The target is the minor capsid protein from Bacillaceae.

Target sequence: MNVEQLVLDVLNEQSYDVPVVSPILLEENSIAVMGMTTNEYRHYYDGAKEQSFLFQVLVRHDVQFEAYRTLLQIVNDLLRTEGASNSDSYDFKKITITEDPKKIVQADEYYIFGAQFSADLYIRGVVNND

Starting minibinder sequence: DEEEEEEEKDEKELAQLLKKIKKLLDAIGGTTEMLEDAFEFYEEFKKNKNDEYAKEIKEFFEMLIEYLKIRLEEKKQ

Every structure and every effect on binding described here is computed, and none has been measured.

True or false: would the M63W variant outperform the starting binder against the target?

Prediction: false, it would underperform. M63, on the binder's third helix, lies against target R69 and Q73 and has a backbone hydrogen bond with target N76. With tryptophan there, the binder cannot be placed reliably on the target, so we have no new contacts to inspect. The rigid double ring may be too bulky for a spot that accommodates flexible methionine. The starting design remains the parent, the best design so far, on which the next trial builds.

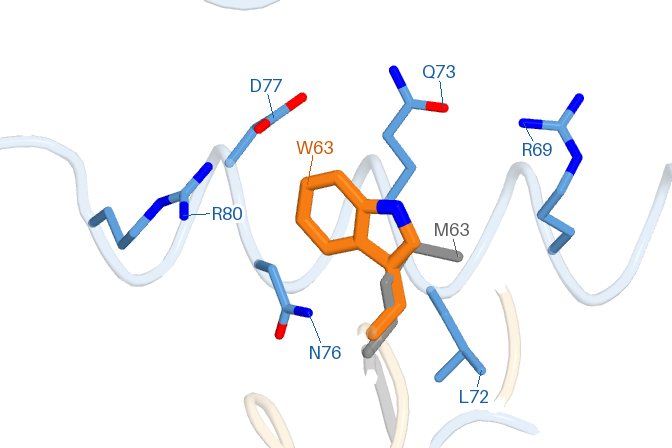
M63W near target R69, L72, Q73, N76, D77 and R80, with the old side chain in gray, the new one in orange and target residues in blue. Here and below, any dashes link polar atoms that lie close in one sampled model; the text counts only contacts that most of the models share.

Can you tell me whether M63L compromises binding?

Prediction: it doesn't; it strengthens it. Leucine keeps the contact with target Q73 and the backbone hydrogen bond with N76, but lets go of R69. That target arginine now forms a salt bridge with binder E59. Elsewhere, binder D37 gains a hydrogen bond to target Y68, while binder I57 eases away from target F65. A compact hydrophobic side chain may fit this spot while leaving the arginine free for a charged partner. M63L is carried forward.

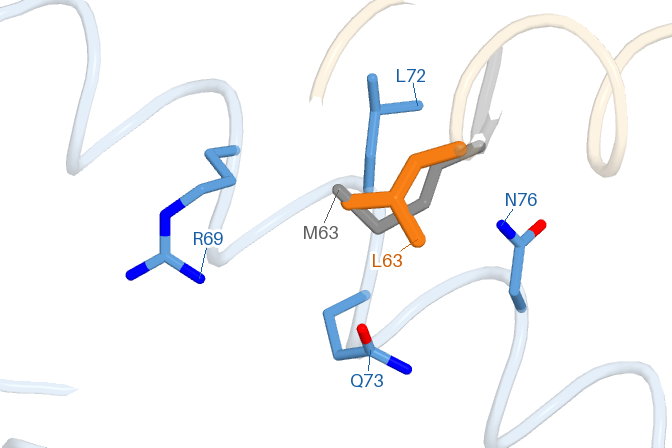
M63L beside target R69, L72, Q73 and N76.

Which direction does affinity for the target move with L64F/Y67L/E74D?

Prediction: downward. All three substitutions lie in helix 3. The parent's Y67 spreads its ring across target L72, V75, L79, I97 and P101 and hydrogen bonds to D100. Leucine retains only V75, adding a backbone hydrogen bond with target N76. Binder F64 merely grazes target L72, as leucine does, and binder D74 finds a salt bridge with target K94. Losing the tyrosine is the likeliest cause, although this trial does not isolate it.

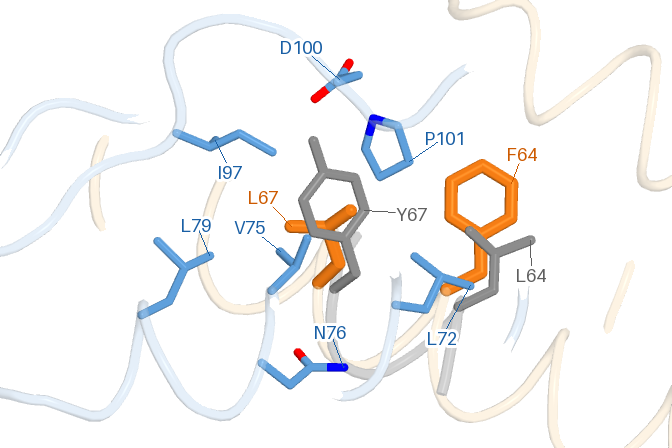
Y67L and L64F with target L72, V75, N76, L79, I97, D100 and P101.

True or false: would E56W/I57L/L64P bind better than the parent?

Prediction: false, it would fall far short. In the parent's third helix, E56 rests against target F65, I57 brushes the same ring, and L64 just reaches target L72. The variant has no dependable modelled position on the target. Proline is a natural suspect because it lacks the backbone hydrogen that a helix needs for its hydrogen bonding, but the large tryptophan could also contribute.

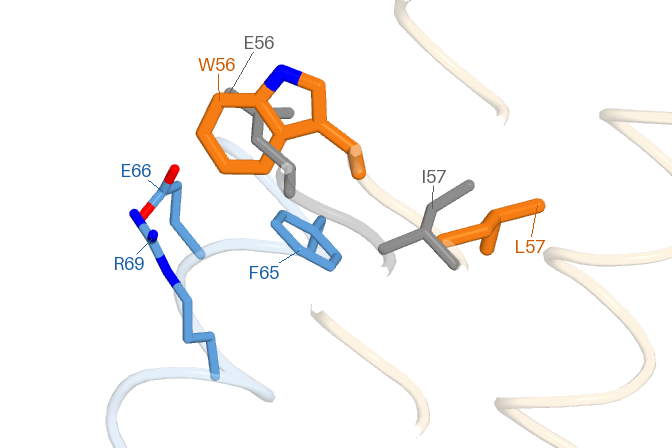
E56W and I57L near target F65, E66 and R69.

Does I57F compromise binding?

Prediction: yes, binding is compromised. The parent's isoleucine in helix 3 hardly reaches target F65, whereas phenylalanine settles against it. Bringing aromatic rings together sounds attractive, and the contacts do not explain the loss. Perhaps the larger ring is awkward to fit between the binder's own helices.

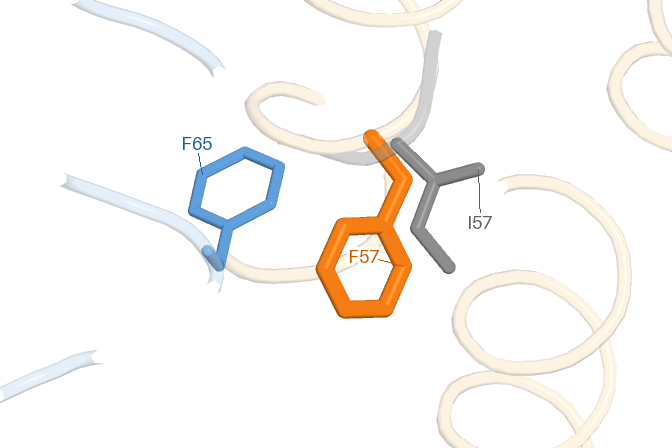
I57F next to target F65.

Which way does affinity move with E74A?

Prediction: nowhere; it stays about where it is. Binder E74, near the end of helix 3, only skims target T96 and I97, and alanine makes no lasting contact. Binder L63 picks up contact with target R69, with no evident benefit. The glutamate seems to contribute little at this edge of the interface, and the parent is unchanged.

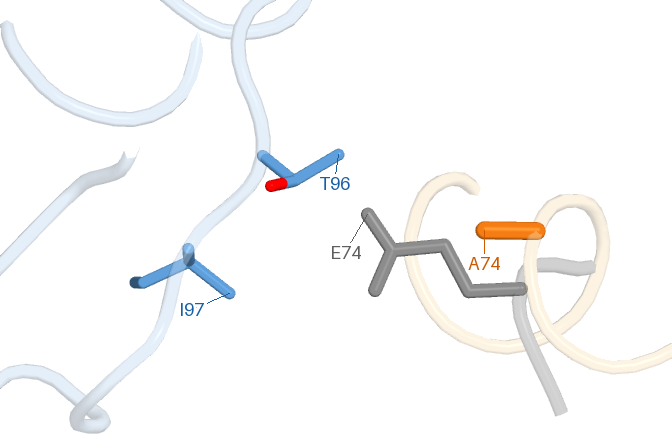
E74A near target T96 and I97.

True or false: would the I70E variant outperform the parent?

Prediction: false, it would underperform. Binder I70, in helix 3, makes a hydrophobic contact with target L79. Glutamate gives that up and finds no stable partner, even with target R80 in the neighbourhood. This position appears to need a nonpolar side chain to cover the target's leucine.

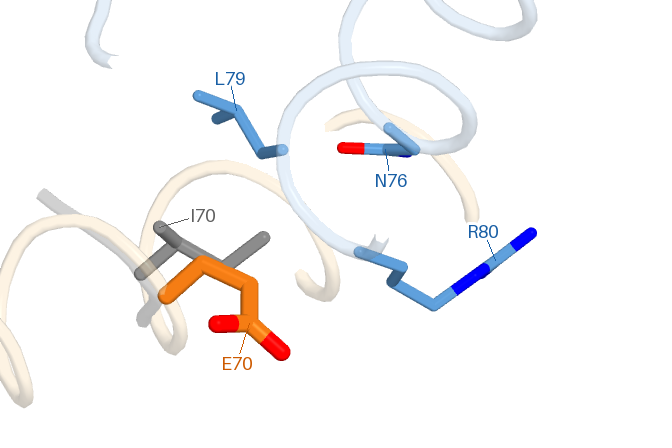
I70E with target N76, L79 and R80.

Can you tell me whether T31L/D37L/I57L weakens binding?

Prediction: it doesn't; binding is stronger. In the loop before helix 2, binder L31 leans on target D100, which threonine scarcely reaches. In helix 2, binder L37 gives up aspartate's hydrogen bond to target Y68 but stays against that ring and also reaches target F113. Binder L57, like isoleucine, only brushes target F65.

The neighbours adjust too. Binder E33 gains a hydrogen bond to the backbone of target K103, while target Q64 gains a hydrogen bond with binder E40 and contact with binder F41. The salt bridge from binder E59 to target R69 is lost. Replacing a charge with leucine beside aromatic rings is a plausible source of the gain, but the credit belongs to the set, and all three substitutions enter the parent.

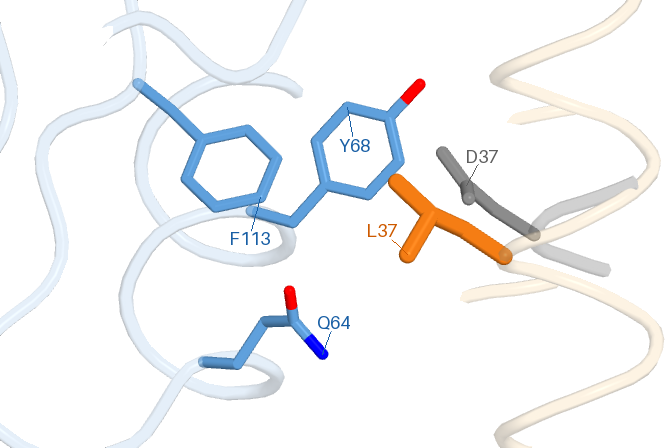
D37L among target Q64, Y68 and F113.

Where does affinity go with L37V/E56I/I70D?

Prediction: steeply downward. The shorter valine at binder position 37 still meets target Y68 but no longer reaches F113. Binder I56 keeps contact with target F65 and removes a negative charge near target E66, which in principle should help. Binder D70 loses target L79, just as glutamate does at that position. The lost hydrophobic contacts probably outweigh any relief of charge repulsion.

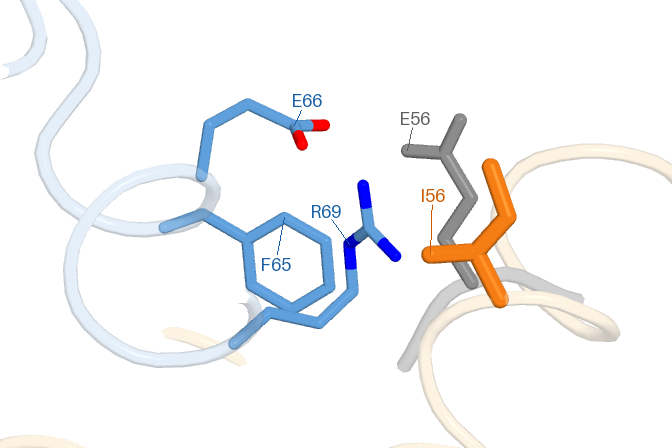
E56I beside target F65, E66 and R69.

True or false: would L31H/L57M/L63K improve on the parent's binding?

Prediction: false, it would do far worse. Binder H31 stays against target D100 and adds a hydrogen bond to it, and binder M57 makes fuller contact with target F65. Lysine at binder position 63, however, shifts onto target L72, abandoning Q73 and the backbone hydrogen bond with N76. Binder E66 also slips off target N76. A positive charge beside a target leucine, and near target R69, may be the main cost, though the other substitutions cannot be cleared.

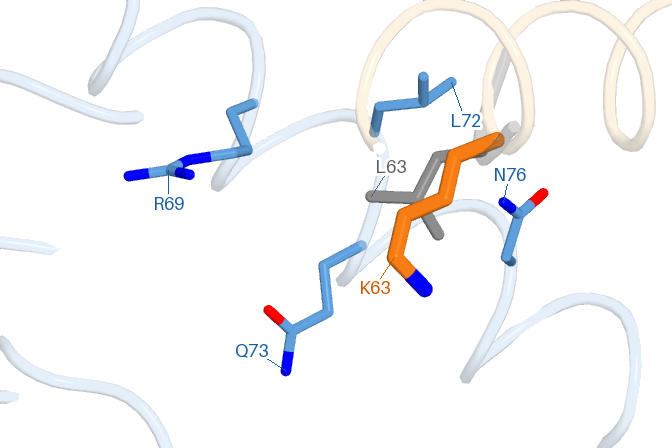
L63K with target R69, L72, Q73 and N76.

Is binding compromised by E33D/E66M/Y67F?

Prediction: yes, it is. Each substitution removes a polar interaction. In helix 2, the shorter D33 loses glutamate's contact with target K102 and its hydrogen bond to the K103 backbone. In helix 3, binder M66 still touches target N76 but cannot form the salt bridge with R80. Binder F67 keeps most of tyrosine's hydrophobic contacts but has no hydroxyl to offer target D100. The hydrogen bond from binder E40 to target Q64 goes too. Together these polar links seem to matter, though we cannot rank them.

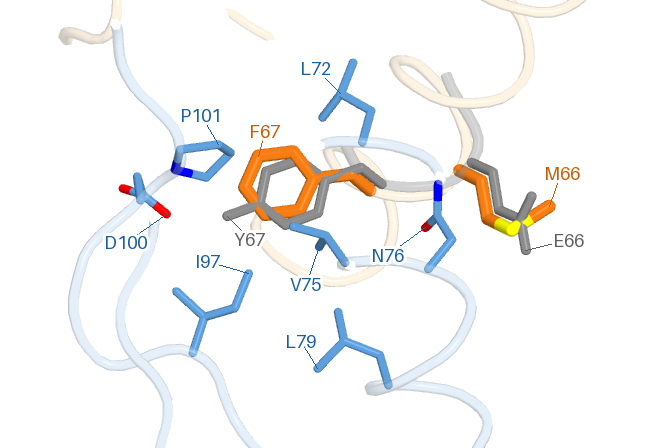
Y67F and E66M with target L72, V75, N76, L79, I97, D100 and P101.

Which direction does affinity take with E59S/L63I/E66D?

Prediction: downward. Neither glutamate nor serine at binder position 59 holds on to the target here. Isoleucine at position 63 trades target Q73 and the backbone hydrogen bond with N76 for contact with target L72, which binder Y67 no longer touches. Binder D66 keeps the negative charge but loses both target N76 and R80, presumably because it is too short. Even conservative substitutions alter branching and reach, and either could matter along this face of helix 3.

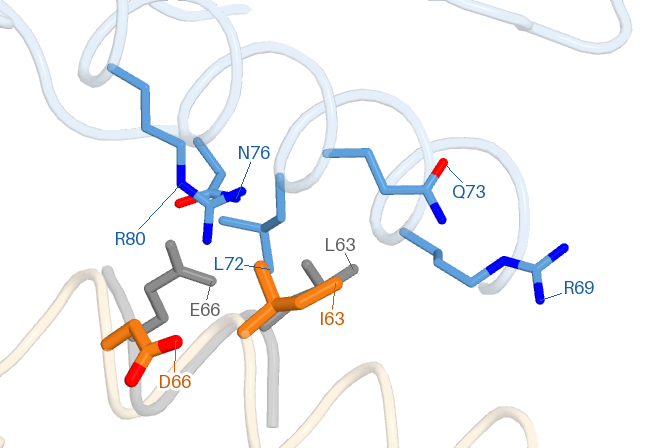
L63I and E66D beside target R69, L72, Q73, N76 and R80.

True or false: would the F41L variant beat the parent at binding the target?

Prediction: false, it would lose by a wide margin. Binder F41, in helix 2, nestles among target Q64, F65 and Y68, while leucine reaches only F65. The effect spreads: binder E33 and E40 lose their hydrogen bonds to target K103 and Q64, and binder Y53 loses target F65. As this is a lone substitution, we can attribute the drop to it. The broad aromatic ring appears to seat helix 2 in a way that a smaller hydrophobic group cannot.

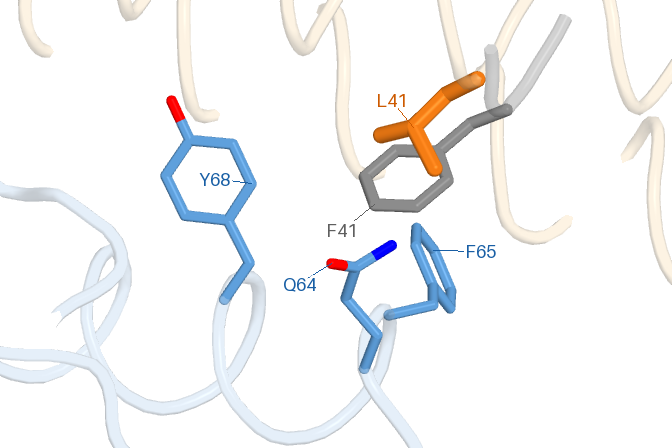
F41L with target Q64, F65 and Y68.

Can you tell me whether Y53F/F60Y/R71Y compromises binding?

Prediction: yes, severely. Along helix 3, binder F53 keeps its contact with target F65, and binder Y60 keeps phenylalanine's contacts with target F65, Y68, R69 and L72. The visible loss is the salt bridge from binder R71 to target D100, a residue that tyrosine only grazes. Burying a new hydroxyl at position 60 may also be costly, since it would shed water with no apparent hydrogen bond in return. The trial cannot separate these explanations.

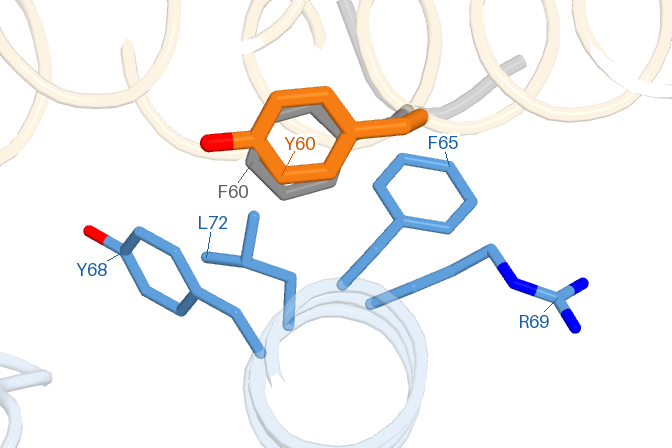
F60Y among target F65, Y68, R69 and L72.

Which way does Y67E move the affinity?

Prediction: far downward. The parent's tyrosine covers target L72, V75, L79, I97 and P101 and hydrogen bonds to D100. With glutamate, no trustworthy arrangement of the complex emerges. A likely reason is that it takes the ring away from a hydrophobic patch and brings a negative charge toward the target's aspartate. That fits the losses in the trials containing leucine or phenylalanine here, each of which supplies only part of what tyrosine does.

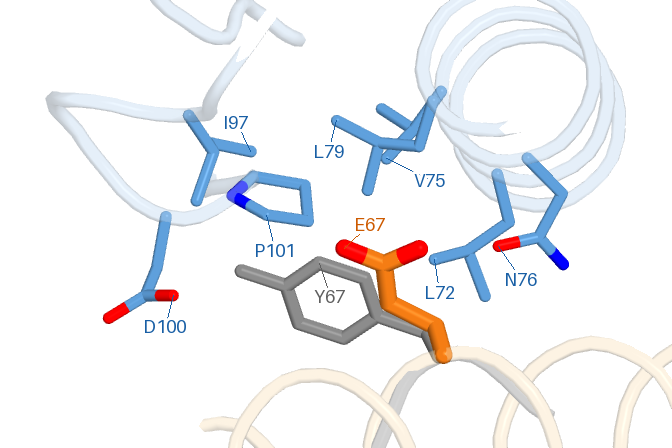
Y67E laid onto the parent's pose, with target L72, V75, N76, L79, I97, D100 and P101.

True or false: would L37I/F41M/I70N outperform the parent?

Prediction: false, it would underperform badly. Binder I37 preserves the contacts with target Y68 and F113. Binder M41 holds target F65 but loses Q64 and Y68, and polar N70 in the binder is left with only a faint touch on target L79. Binder E33, E40 and Y53 lose the same interactions as with F41L. That resemblance points to the missing ring, with position 70 possibly adding to the cost.

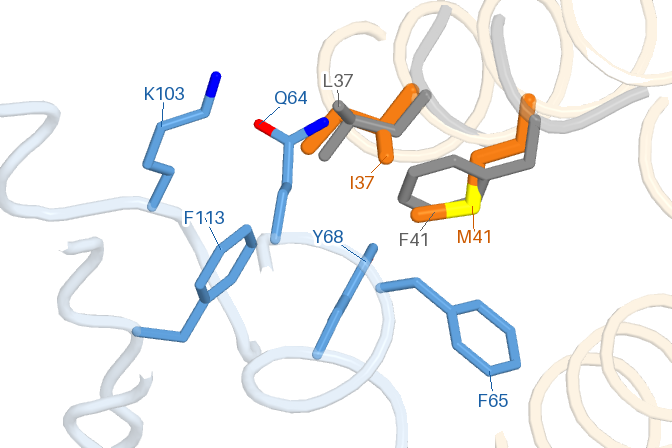
L37I and F41M near target Q64, F65, Y68, K103 and F113.

Does L64V compromise binding?

Prediction: no, it strengthens it. In the current parent, L64 of helix 3 rests against target L72, and the smaller valine hardly reaches it. The gains appear elsewhere: binder E33 adds contact with target K103, binder E66 gains a hydrogen bond to target N76, and binder M34 moves from target P101 to Y68. Trimming this side chain may let helices 2 and 3 settle more comfortably on the target. L64V is carried forward.

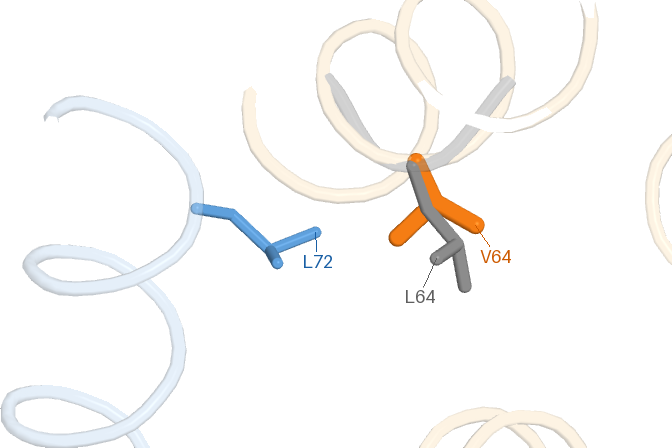
L64V beside target L72.

Where does affinity move with T32Q?

Prediction: nowhere to speak of; it stays put. Binder position 32 lies at the start of helix 2, where neither threonine nor glutamine makes lasting contact with the target. Exchanging polar side chains there presumably leaves the interface alone, and the parent keeps its threonine.

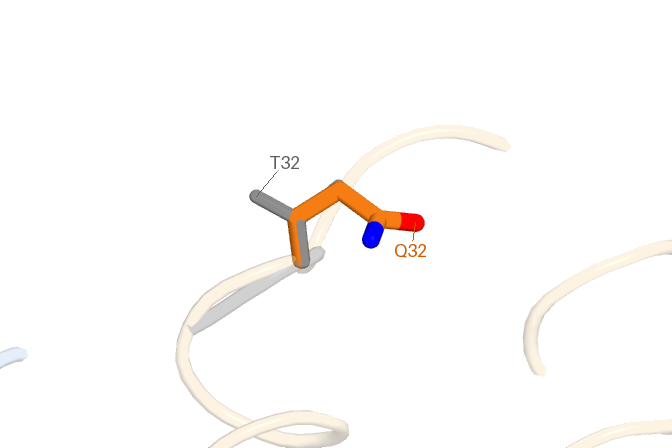
T32Q, with no target residue close enough to be drawn.

The best design overall carries T31L/D37L/I57L/M63L/L64V. It is predicted to bind far better than the starting design, and its interface is modelled with confidence.

Final sequence: DEEEEEEEKDEKELAQLLKKIKKLLDAIGGLTEMLELAFEFYEEFKKNKNDEYAKELKEFFELVIEYLKIRLEEKKQ

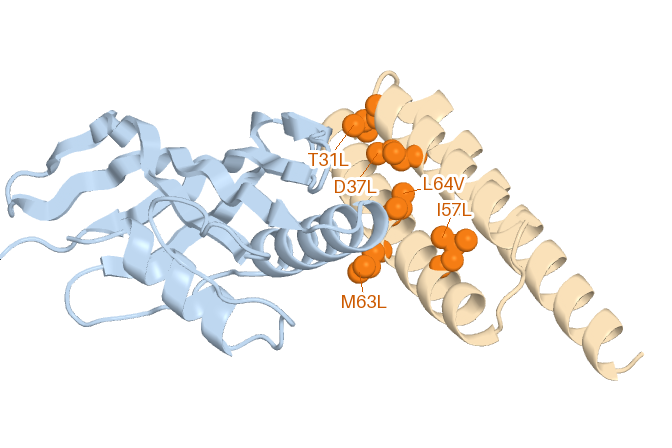
The whole final complex, with the target in pale blue, the binder in pale orange and the side chains that differ from the start as orange spheres.

So what does this target want from a binder? The predictions favor aromatic anchors, most clearly F41 against target Q64, F65 and Y68, and Y67 against target V75, L79 and P101 with its hydroxyl bonded to D100. Binder F60 spans target F65, Y68, R69 and L72, although no trial tests it alone. Around these anchors they favor moderately sized aliphatic side chains: L63 at target Q73, I70 at target L79 and a small valine at position 64. Binder L31, L37 and L57 are favored as a group, with L37 reaching target Y68 and F113.

At the rim, the favored designs keep long polar side chains, though the evidence comes from combined substitutions and shifting contacts. Binder E33 meets the backbone of target K103, E40 meets target Q64, E66 meets target N76 and R80, and R71 meets target D100. Binder positions 32 and 74 tolerate the single substitutions tried.

The predictions argue against removing the ring at binder position 41 or 67, putting an acid at 67 or 70, and adding aromatic bulk at 57 or 63. With less certainty, they also discourage a hydroxyl at 60, lysine or isoleucine at 63, proline at 64, shorter acids at 33 and 66, and loss of the arginine at 71.